# Fitting a two-helix minibinder to a DUF6884 protein

The target is a DUF6884 domain-containing protein from Thermoactinomyces, and the sequence used here may be just one domain of it.

Target sequence: MKIAFVSCSKMKREIRCPACEMFTSALFRKAFSYCKDHYDQVYILSAHYGLLHEKQMIAPFDRAMRQLSASQRRDWAVRVHIQLLDQLRKQSIAWEEIELVAFYAGEDYRTFLIELFPETIPVVVPLAGLPIGKQLRFFKEQGY

The binding site runs along the target helix that carries Ser71 to Arg89 and extends to a neighboring patch from Phe112 to Pro118. Hydrophobic side chains, including Val78, Ile82 and Leu116, lie among charged ones such as Arg74, Asp75 and Glu115. The binder, 70 residues long, meets this surface with two helices and the loop between them.

Starting binder: MKPMSKKEIKKMKKELDELEELVVKFGEKIFEEDGSENSEEAYKLYKKLIREYQKLAKRLEKAEREQKKQ

Co-folded model of the target and the binder:
């Protein structure tokens, strides 16, 4: 089983809707669509909500990860990890079933979260170090 | 190593459930106390706690797999 994490965008709808429909930036839409096709599970990372399932109904919010201190990002990472534990437990998924985890999210989202995964699970950051324009080009070249 | 008995596996499952509850309760407390000066130390303790949880979960999975071969 392969799991992807996609960071949310600042651009949002103004009404309550499913998480996968809330974020309207081109980068988010391309990344989410790409991950839905290439991973077994996709979760959305939100500074406000933590870990979001794509169908989870949410209201719009204004919080961004860049506004959090290192201490707040650590606390946030713990929250996300607990939310993931709950998701895996609800689905009866053991850690041994996870072949890899991938982050389509900036350093502010992933730095402290990566440390909470078992060392036996490979962690990849496929677009690490790429500026936004090159990330968009990657997805466009893949047909997204 | 000898396979674990059904009684030993049942005890280990209970220990894992108890440890999971502790992980969740501690993590929730860390987030609720967001921005405290103890945040870095709490995070380190959380990492240590989840390592113990993950180690126990792996041992249980292995023991259950070996029991099915009896």
């Amino acid at each position: 089983m392969k799991i992807a994490f996609v960071s949310c965008s600042k651009m949002k709808r103004e009404i309550r809707c499913p998480a996968c429909e809330m974020f309207t930036s081109a980068l988010f839409r391309k990344a989410f669509s790409y991950c839905k096709d290439h991973y077994d599970q996709v979760y959305i990372l939100s500074a406000h909500y933590g870990l979001l399932h794509e169908k989870q109904m949410i209201a719009p919010f204004d919080r961004a990860m860049r506004q959090l201190s290192a201490s707040q990002r650590r606390d946030w990472a713990v929250r996300v990890h607990i939310q993931l534990l709950d998701q895996l437990r609800k689905q009866s998924i053991a850690w041994e079933e996870i072949e890899l985890v991938a982050f389509y999210a900036g350093e502010d989202y992933r730095t402290f979260l990566i440390e909470l995964f078992p060392e036996t699970i490979p962690v990849v950051v496929p677009l690490a170090g790429l500026p936004i324009g090159k990330q968009l080009r990657f997805f466009k070249e893949q047909g997204y | 190593m000898k396979p674990m008995s059904k009684k030993e596996i049942k005890k280990m499952k209970k220990e894992l459930d108890e440890l999971e509850e502790l992980v969740v309760k501690f993590g929730e407390k860390i987030f609720e106390e967001d921005g405290s000066e103890n945040s870095e130390e709490a995070y380190k303790l959380y990492k240590k706690l989840i390592r113990e949880y993950q180690k126990l979960a792996k041992r249980l999975e292995k023991a259950e797999r070996e029991q099915k071969k009896q």

All structures and outcomes here are predictions, made by evaluating modelled interfaces, and none is a measurement. Each design introduces substitutions into the parent, meaning the best binder up to that point, and is compared with it.

## Polar contacts around the site

The first design is p.Ser39Arg + p.Arg51Tyr, both in the binder's second helix. Ser39 sits against target Ser71, hydrogen bonding to its backbone and to Asp75. Arg51 hydrogen bonds to the backbone of target Glu115 and Phe117.

The calculation strongly disfavors the pair, and the binder cannot be placed with confidence. Arginine may be too large for the serine's niche, and tyrosine cannot reproduce arginine's array of hydrogen bond donors. Either change, or both, could be responsible.

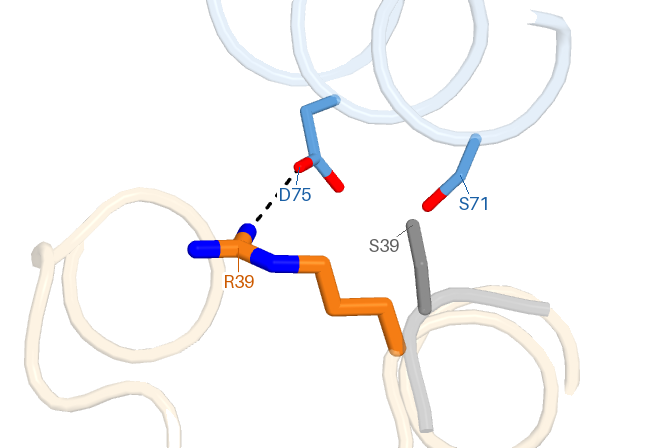
The p.Ser39Arg substitution beside target Ser71 and Asp75, with the old side chain in gray, the new one in orange and target residues in blue. Only one of the repeated predictions is pictured each time, with dashes for its possible hydrogen bonds; the text follows the consensus of the predictions, so the two can differ.

Next is p.Glu20Met, in the first helix, where the glutamate forms a salt bridge with target Arg89. This design is disfavored, again without a reliable binding arrangement. Methionine gives up the charge pairing, and its flexible chain may offer too little in exchange.

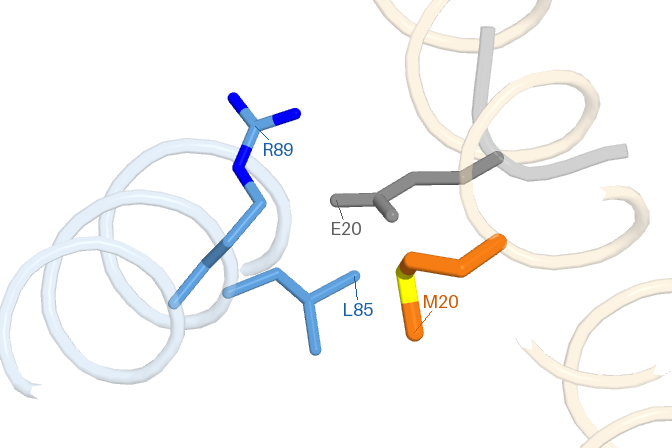
Position 20 in p.Glu20Met, with target Leu85 and Arg89.

## Facing the middle of the target helix

Binder Gly27, in the first helix, only grazes target Val78 and Ile82, and p.Gly27Ile gives it a branched hydrophobic side chain. The calculation disfavors the change and yields no dependable complex. A glycine facing hydrophobic residues can look like a hole to fill, but here the lack of a side chain may be what lets the helices approach closely.

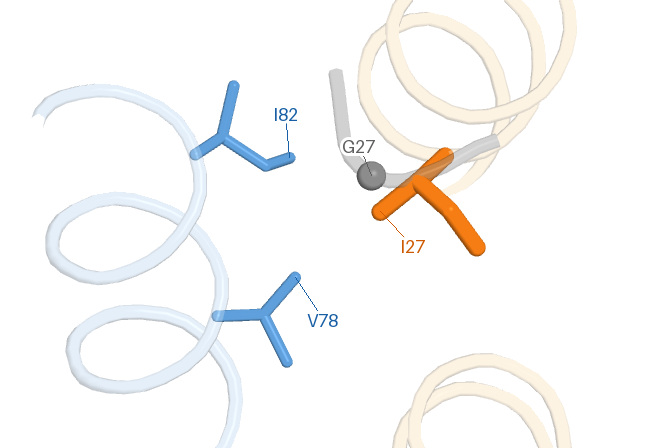
A view of p.Gly27Ile next to target Val78 and Ile82.

On the second helix, p.Ile50Asp replaces a side chain that rests on target His81 and Leu116. It is disfavored, and the model does not settle on a convincing placement. The likely cost is putting a carboxylate, which needs water or polar partners, into a largely nonpolar contact.

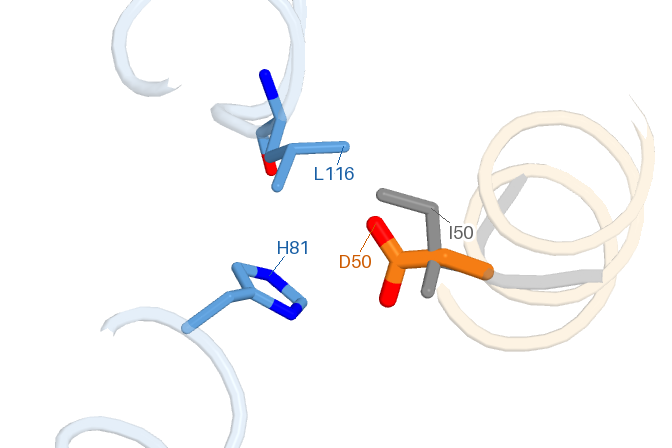
The p.Ile50Asp substitution with target His81 and Leu116.

## The Glu96 and Arg89 edge

Further along the second helix, Lys58 brushes target Glu96 and Thr120. With p.Lys58Tyr, the design is neither favored nor disfavored, so the parent stays. The tyrosine finds no lasting partner on the target, which suggests that one marginal side chain has simply replaced another.

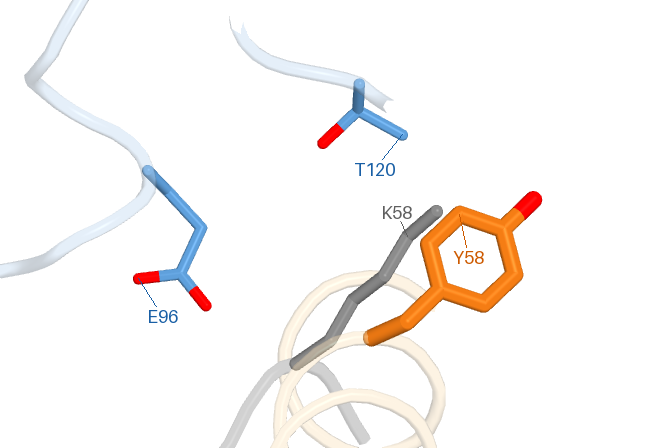
Position 58 in p.Lys58Tyr, near target Glu96 and Thr120.

The substitution p.Glu20Tyr returns to the binder glutamate that pairs with target Arg89. The calculation favors it, and it becomes the new parent.

Tyr20 lies against target Leu85 and Arg89, while binder Asp17 takes up a salt bridge with Arg89. Binder Ile50 loses its contact with target Leu116. A broad aromatic ring can cover both a leucine and the flat end of an arginine, which may explain why tyrosine fares differently from methionine. The arginine also keeps an acidic partner.

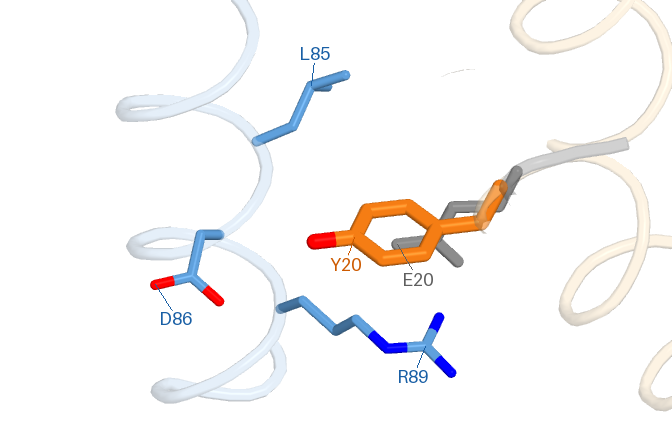
The p.Glu20Tyr substitution among target Leu85, Asp86 and Arg89.

## The connecting loop and the tyrosines of helix two

Two regions change in p.Asp34Pro + p.Tyr43Phe. In this parent, loop residue Asp34 forms a salt bridge with target Arg63 but also sits near the like charge of Asp75. Binder Tyr43 nestles against target Arg74, Val78, Phe112 and Leu116, with hydrogen bonds to Glu115 and the Phe112 backbone.

The calculation is indifferent to the pair, which is not kept. Pro34 makes only glancing contact with target Asp75. Phe43 retains the ring's packing and touches Glu115, though without the hydrogen bonds, and binder Gln54 loses its bond to the target Leu116 backbone. Removing the aspartate sheds both an attraction and a repulsion, which may roughly cancel.

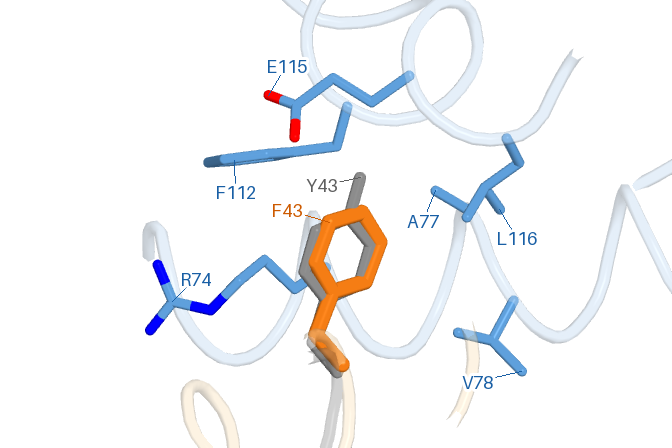
The p.Tyr43Phe substitution surrounded by target Arg74, Ala77, Val78, Phe112, Glu115 and Leu116.

Binder Tyr53 is only in light contact with target Leu85 and Trp95 when p.Tyr53Ile replaces it. This design is disfavored. The isoleucine has no consistent target contact, and two hydrogen bonds to the target backbone disappear elsewhere, from binder Ser39 to Ser71 and from binder Gln54 to Leu116. The tyrosine may help seat the second helix, although its own sparse contacts do not explain the result.

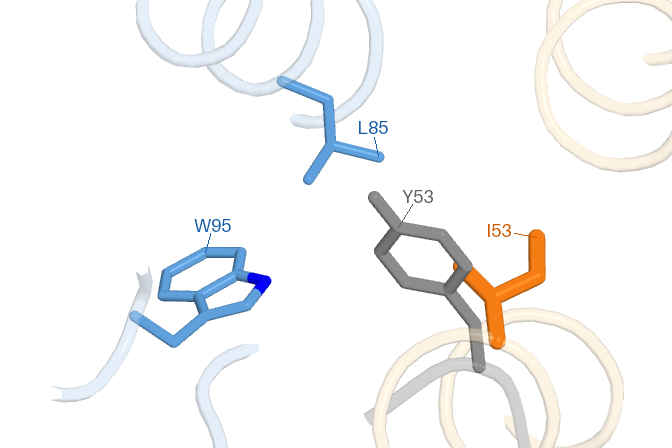
Position 53 in p.Tyr53Ile, with target Leu85 and Trp95.

## Around His81 and Arg79

The design p.Leu16Thr + p.Ile50Val alters one residue in each helix. Leu16 has no regular contact with the target, while Ile50 now leans on target His81 and Leu85. The combination is favored by the calculation, and both substitutions pass into the parent.

Thr16 also stays clear of the target, and Val50 touches only His81. Valine keeps this position nonpolar, unlike the earlier aspartate, and its smaller size might ease the fit. The contacts show no obvious gain, however, and neither substitution can be credited separately.

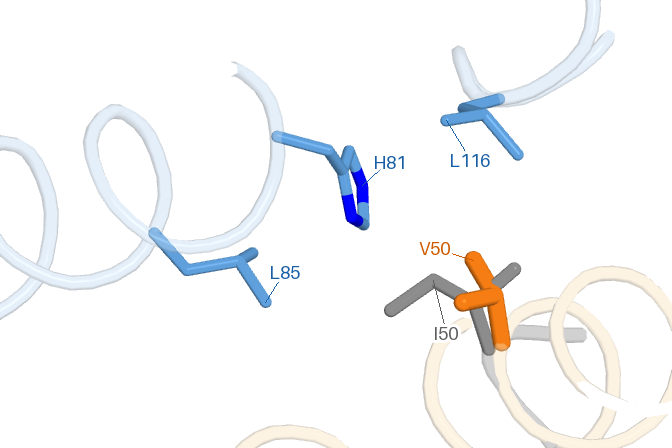
The p.Ile50Val substitution facing target His81, Leu85 and Leu116.

Two glutamates enter with p.Asp34Glu + p.Tyr46Glu. Binder Asp34 here just skims target Gln72 and Asp75. Binder Tyr46 packs against target Val78, His81 and Leu116 and hydrogen bonds to His81.

The calculation comes out strongly against this design, with no trustworthy model of the complex. Trading a central aromatic ring for a charge in hydrophobic surroundings is the more plausible cause. A longer acid near target Asp75 could also contribute, and the two effects cannot be separated.

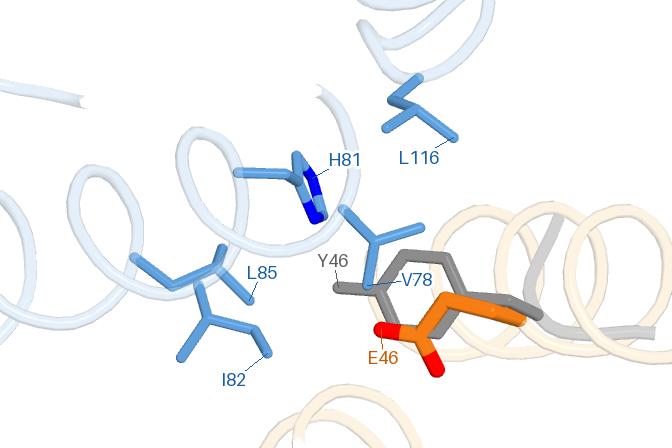
The p.Tyr46Glu variant laid onto the earlier design's pose, with target Val78, His81, Ile82, Leu85 and Leu116.

Near the end of the first helix, p.Phe31Val shrinks a side chain that lies against target Arg79. This substitution is favored and joins the parent. Val31 keeps the Arg79 contact, and binder Lys47 gains packing against target Glu115. Valine seems large enough for the job, and losing the bulky ring may let the binder settle more comfortably across the site.

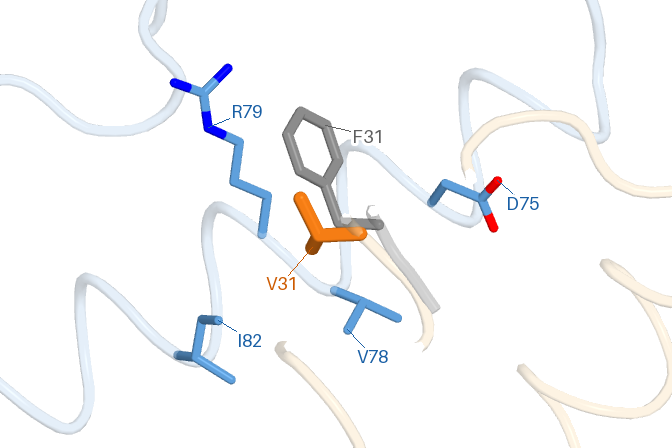
A view of p.Phe31Val with target Asp75, Val78, Arg79 and Ile82.

## Position 43 and the periphery

Now p.Tyr43Phe is made alone. The binder tyrosine still packs among target Arg74, Val78, Phe112 and Leu116 and hydrogen bonds to Glu115 and the Phe112 backbone. The calculation shows no real preference, leaving the parent in place.

Phenylalanine keeps those packing partners and rests on Glu115, while binder Tyr46 loses contact with target Ile82. The hydroxyl appears dispensable, perhaps because its hydrogen bonds only repay the cost of taking it out of water.

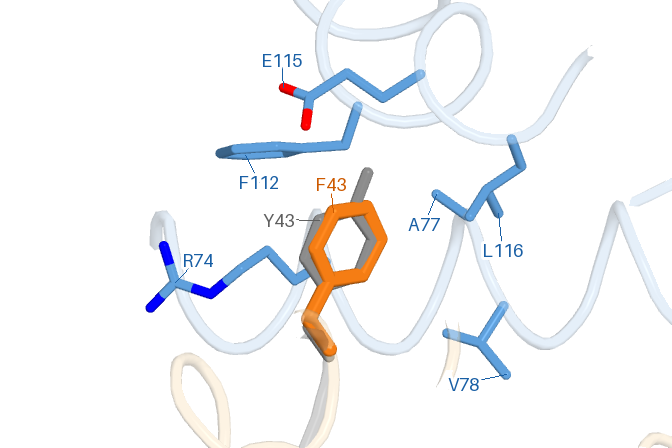
The lone p.Tyr43Phe substitution with target Arg74, Ala77, Val78, Phe112, Glu115 and Leu116.

In p.Ser5Thr + p.Tyr43Phe, removal of that hydrogen-bonding hydroxyl is paired with a change near the binder's N terminus, where Ser5 makes no sustained target contact. The result is level with the parent, and neither change is retained. Thr5 does not engage the target either, Phe43 packs as before, and binder Tyr46 again parts from target Ile82. A conservative swap away from the interface probably has little to act on.

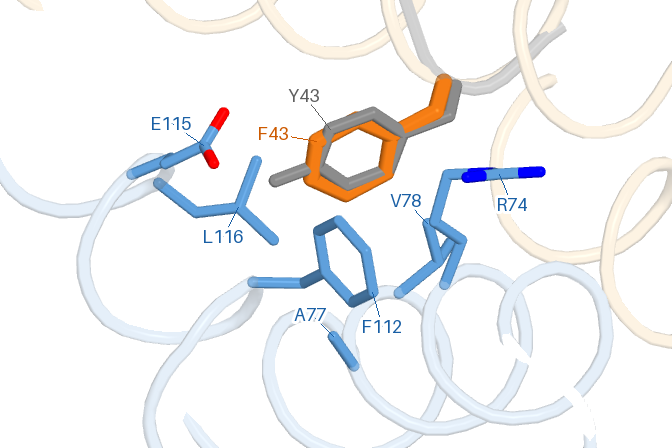
The p.Tyr43Phe half of the pair, beside target Arg74, Ala77, Val78, Phe112, Glu115 and Leu116.

The substitution p.Ala57Pro falls within the second helix, at an alanine with no stable target contact. It is disfavored by the calculation. The proline makes only a faint contact with target Glu96, so the cause probably lies within the binder. Proline lacks the backbone NH that a helix needs, and it may bend the segment that presents much of the interface.

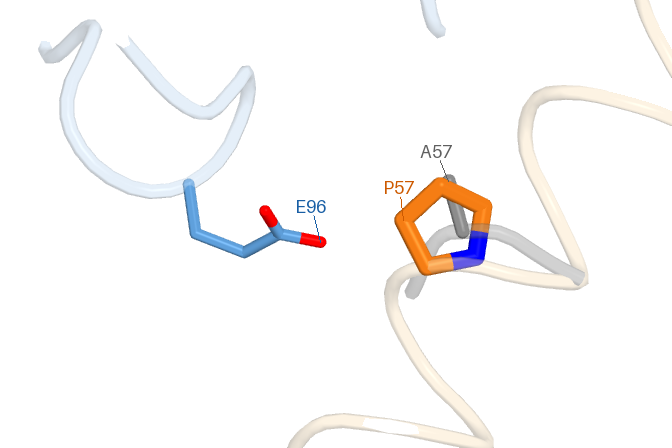
Position 57 in p.Ala57Pro, near target Glu96.

Back in the connecting loop, p.Gly35Asn replaces a glycine whose backbone hydrogen bonds to target Asp75. The calculation rates this about equal to the parent, which is unchanged. Asn35 only brushes target Gln72 and Asp75, but binder Ser39 gains a hydrogen bond to target Ser71, and binder Glu40 a salt bridge with target Arg74. These gains may offset the lost backbone bond.

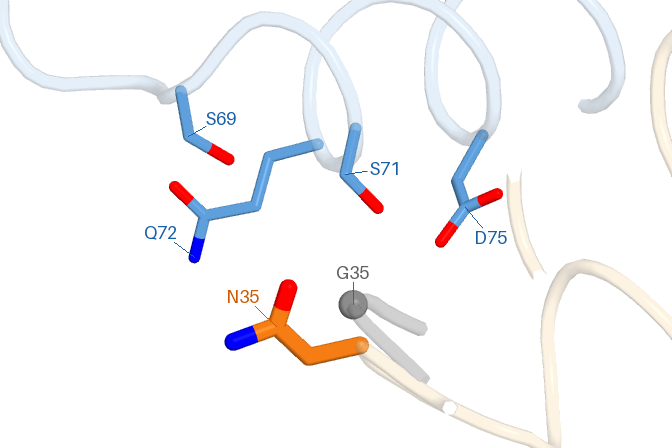
The p.Gly35Asn substitution with target Ser69, Ser71, Gln72 and Asp75.

The design p.Tyr43Phe + p.Leu56Ser combines the change at the tyrosine bonded to target Glu115 and Phe112 with one at Leu56, a second-helix residue that does not reliably reach the target. It is neither favored nor disfavored, and is set aside.

Phe43 packs in its usual way, and Ser56 remains off the interface. Binder Arg65 picks up a salt bridge with target Glu96, while packing is lost between binder Tyr46 and target Ile82 and between binder Lys47 and target Glu115. The small shifts seem to balance.

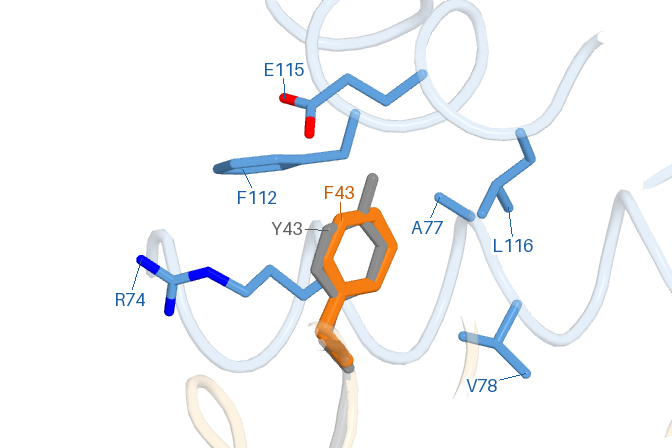
The p.Tyr43Phe part of this design, amid target Arg74, Ala77, Val78, Phe112, Glu115 and Leu116.

## Side chains near Glu96 and Ile82

Binder Lys58 rests against target Glu96 in the current parent, and p.Lys58Ala cuts it back to a methyl group. The calculation registers no meaningful difference, so the lysine stays. Alanine hardly reaches Glu96. Together with the earlier tyrosine, this suggests that position 58 contributes little to predicted binding.

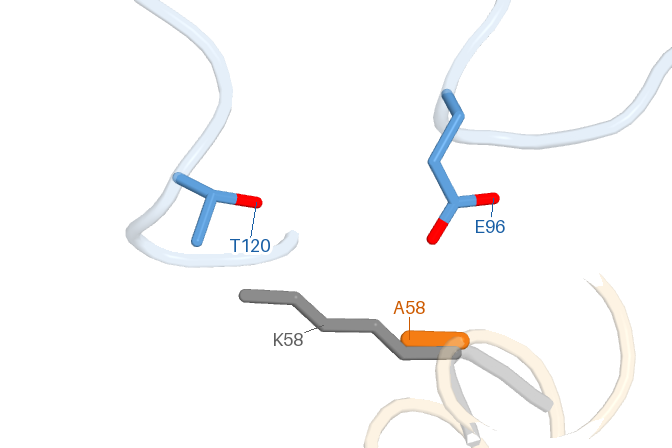
Position 58 in p.Lys58Ala, with target Glu96 and Thr120.

In the first helix, p.Val24Ile adds one carbon to a side chain that now only grazes target Ile82. The design comes out even with the parent and is not adopted. Ile24 packs against both Ile82 and Leu85 of the target, so there appears to be room for it, but the extra contact brings no predicted advantage.

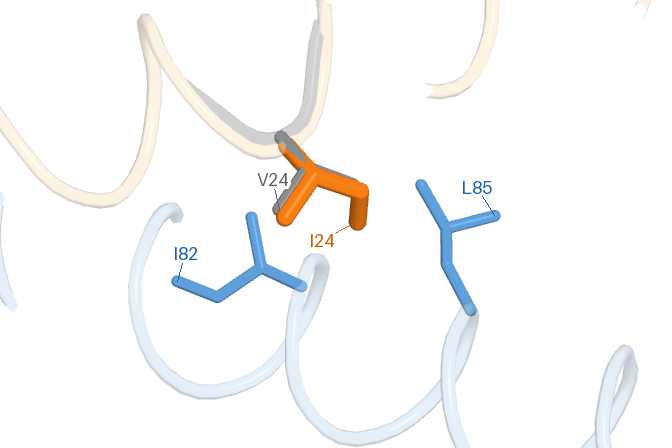
The p.Val24Ile substitution against target Ile82 and Leu85.

## What this surface asks of a binder

The best design overall carries p.Leu16Thr + p.Glu20Tyr + p.Phe31Val + p.Ile50Val. The calculation strongly favors it over the starting binder, and its interface is modelled with confidence.

Final binder: MKPMSKKEIKKMKKETDELYELVVKFGEKIVEEDGSENSEEAYKLYKKLVREYQKLAKRLEKAEREQKKQ

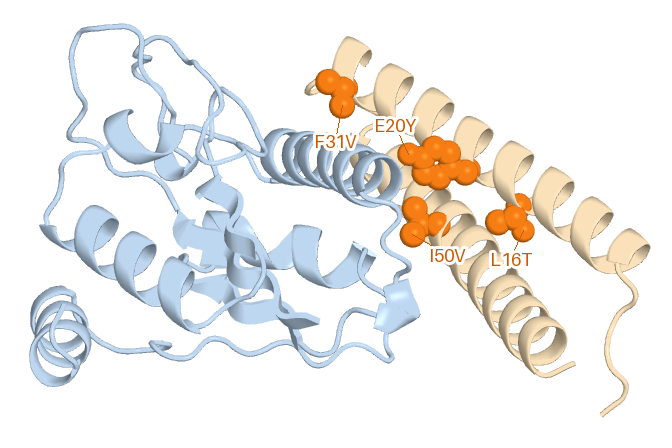
The whole final complex, with the target in pale blue, the binder in pale orange and the side chains that differ from the start as orange spheres.

The predictions favor a center built on aromatic rings at binder positions 43 and 46, over target Val78 and Leu116. Tyrosine and phenylalanine serve equally at 43, while every confidently modelled design keeps the Tyr46 that hydrogen bonds to target His81. Compact nonpolar side chains suit the flanks, with valine at 31 against target Arg79, valine at 50 against target His81, and either valine or isoleucine at 24. At the Leu85 and Arg89 edge of the target, the preferred arrangement is a tyrosine at binder position 20, with Asp17 supplying the salt bridge.

Polar contacts frame this center in the favored model. Binder Gly35 and Ser39 bond to target Asp75, Lys47 pairs with target Glu115, and Arg51 and Gln54 hold the target backbone from Glu115 to Phe117. Position 58 tolerates very different side chains.

The predictions argue against a bulky isoleucine at 27, methionine at 20, an acid at 50, isoleucine in place of Tyr53 and proline within the second helix. The largest computed penalties come from paired substitutions, arginine at 39 with tyrosine at 51, and glutamates at 34 and 46, so those warnings apply to the combinations.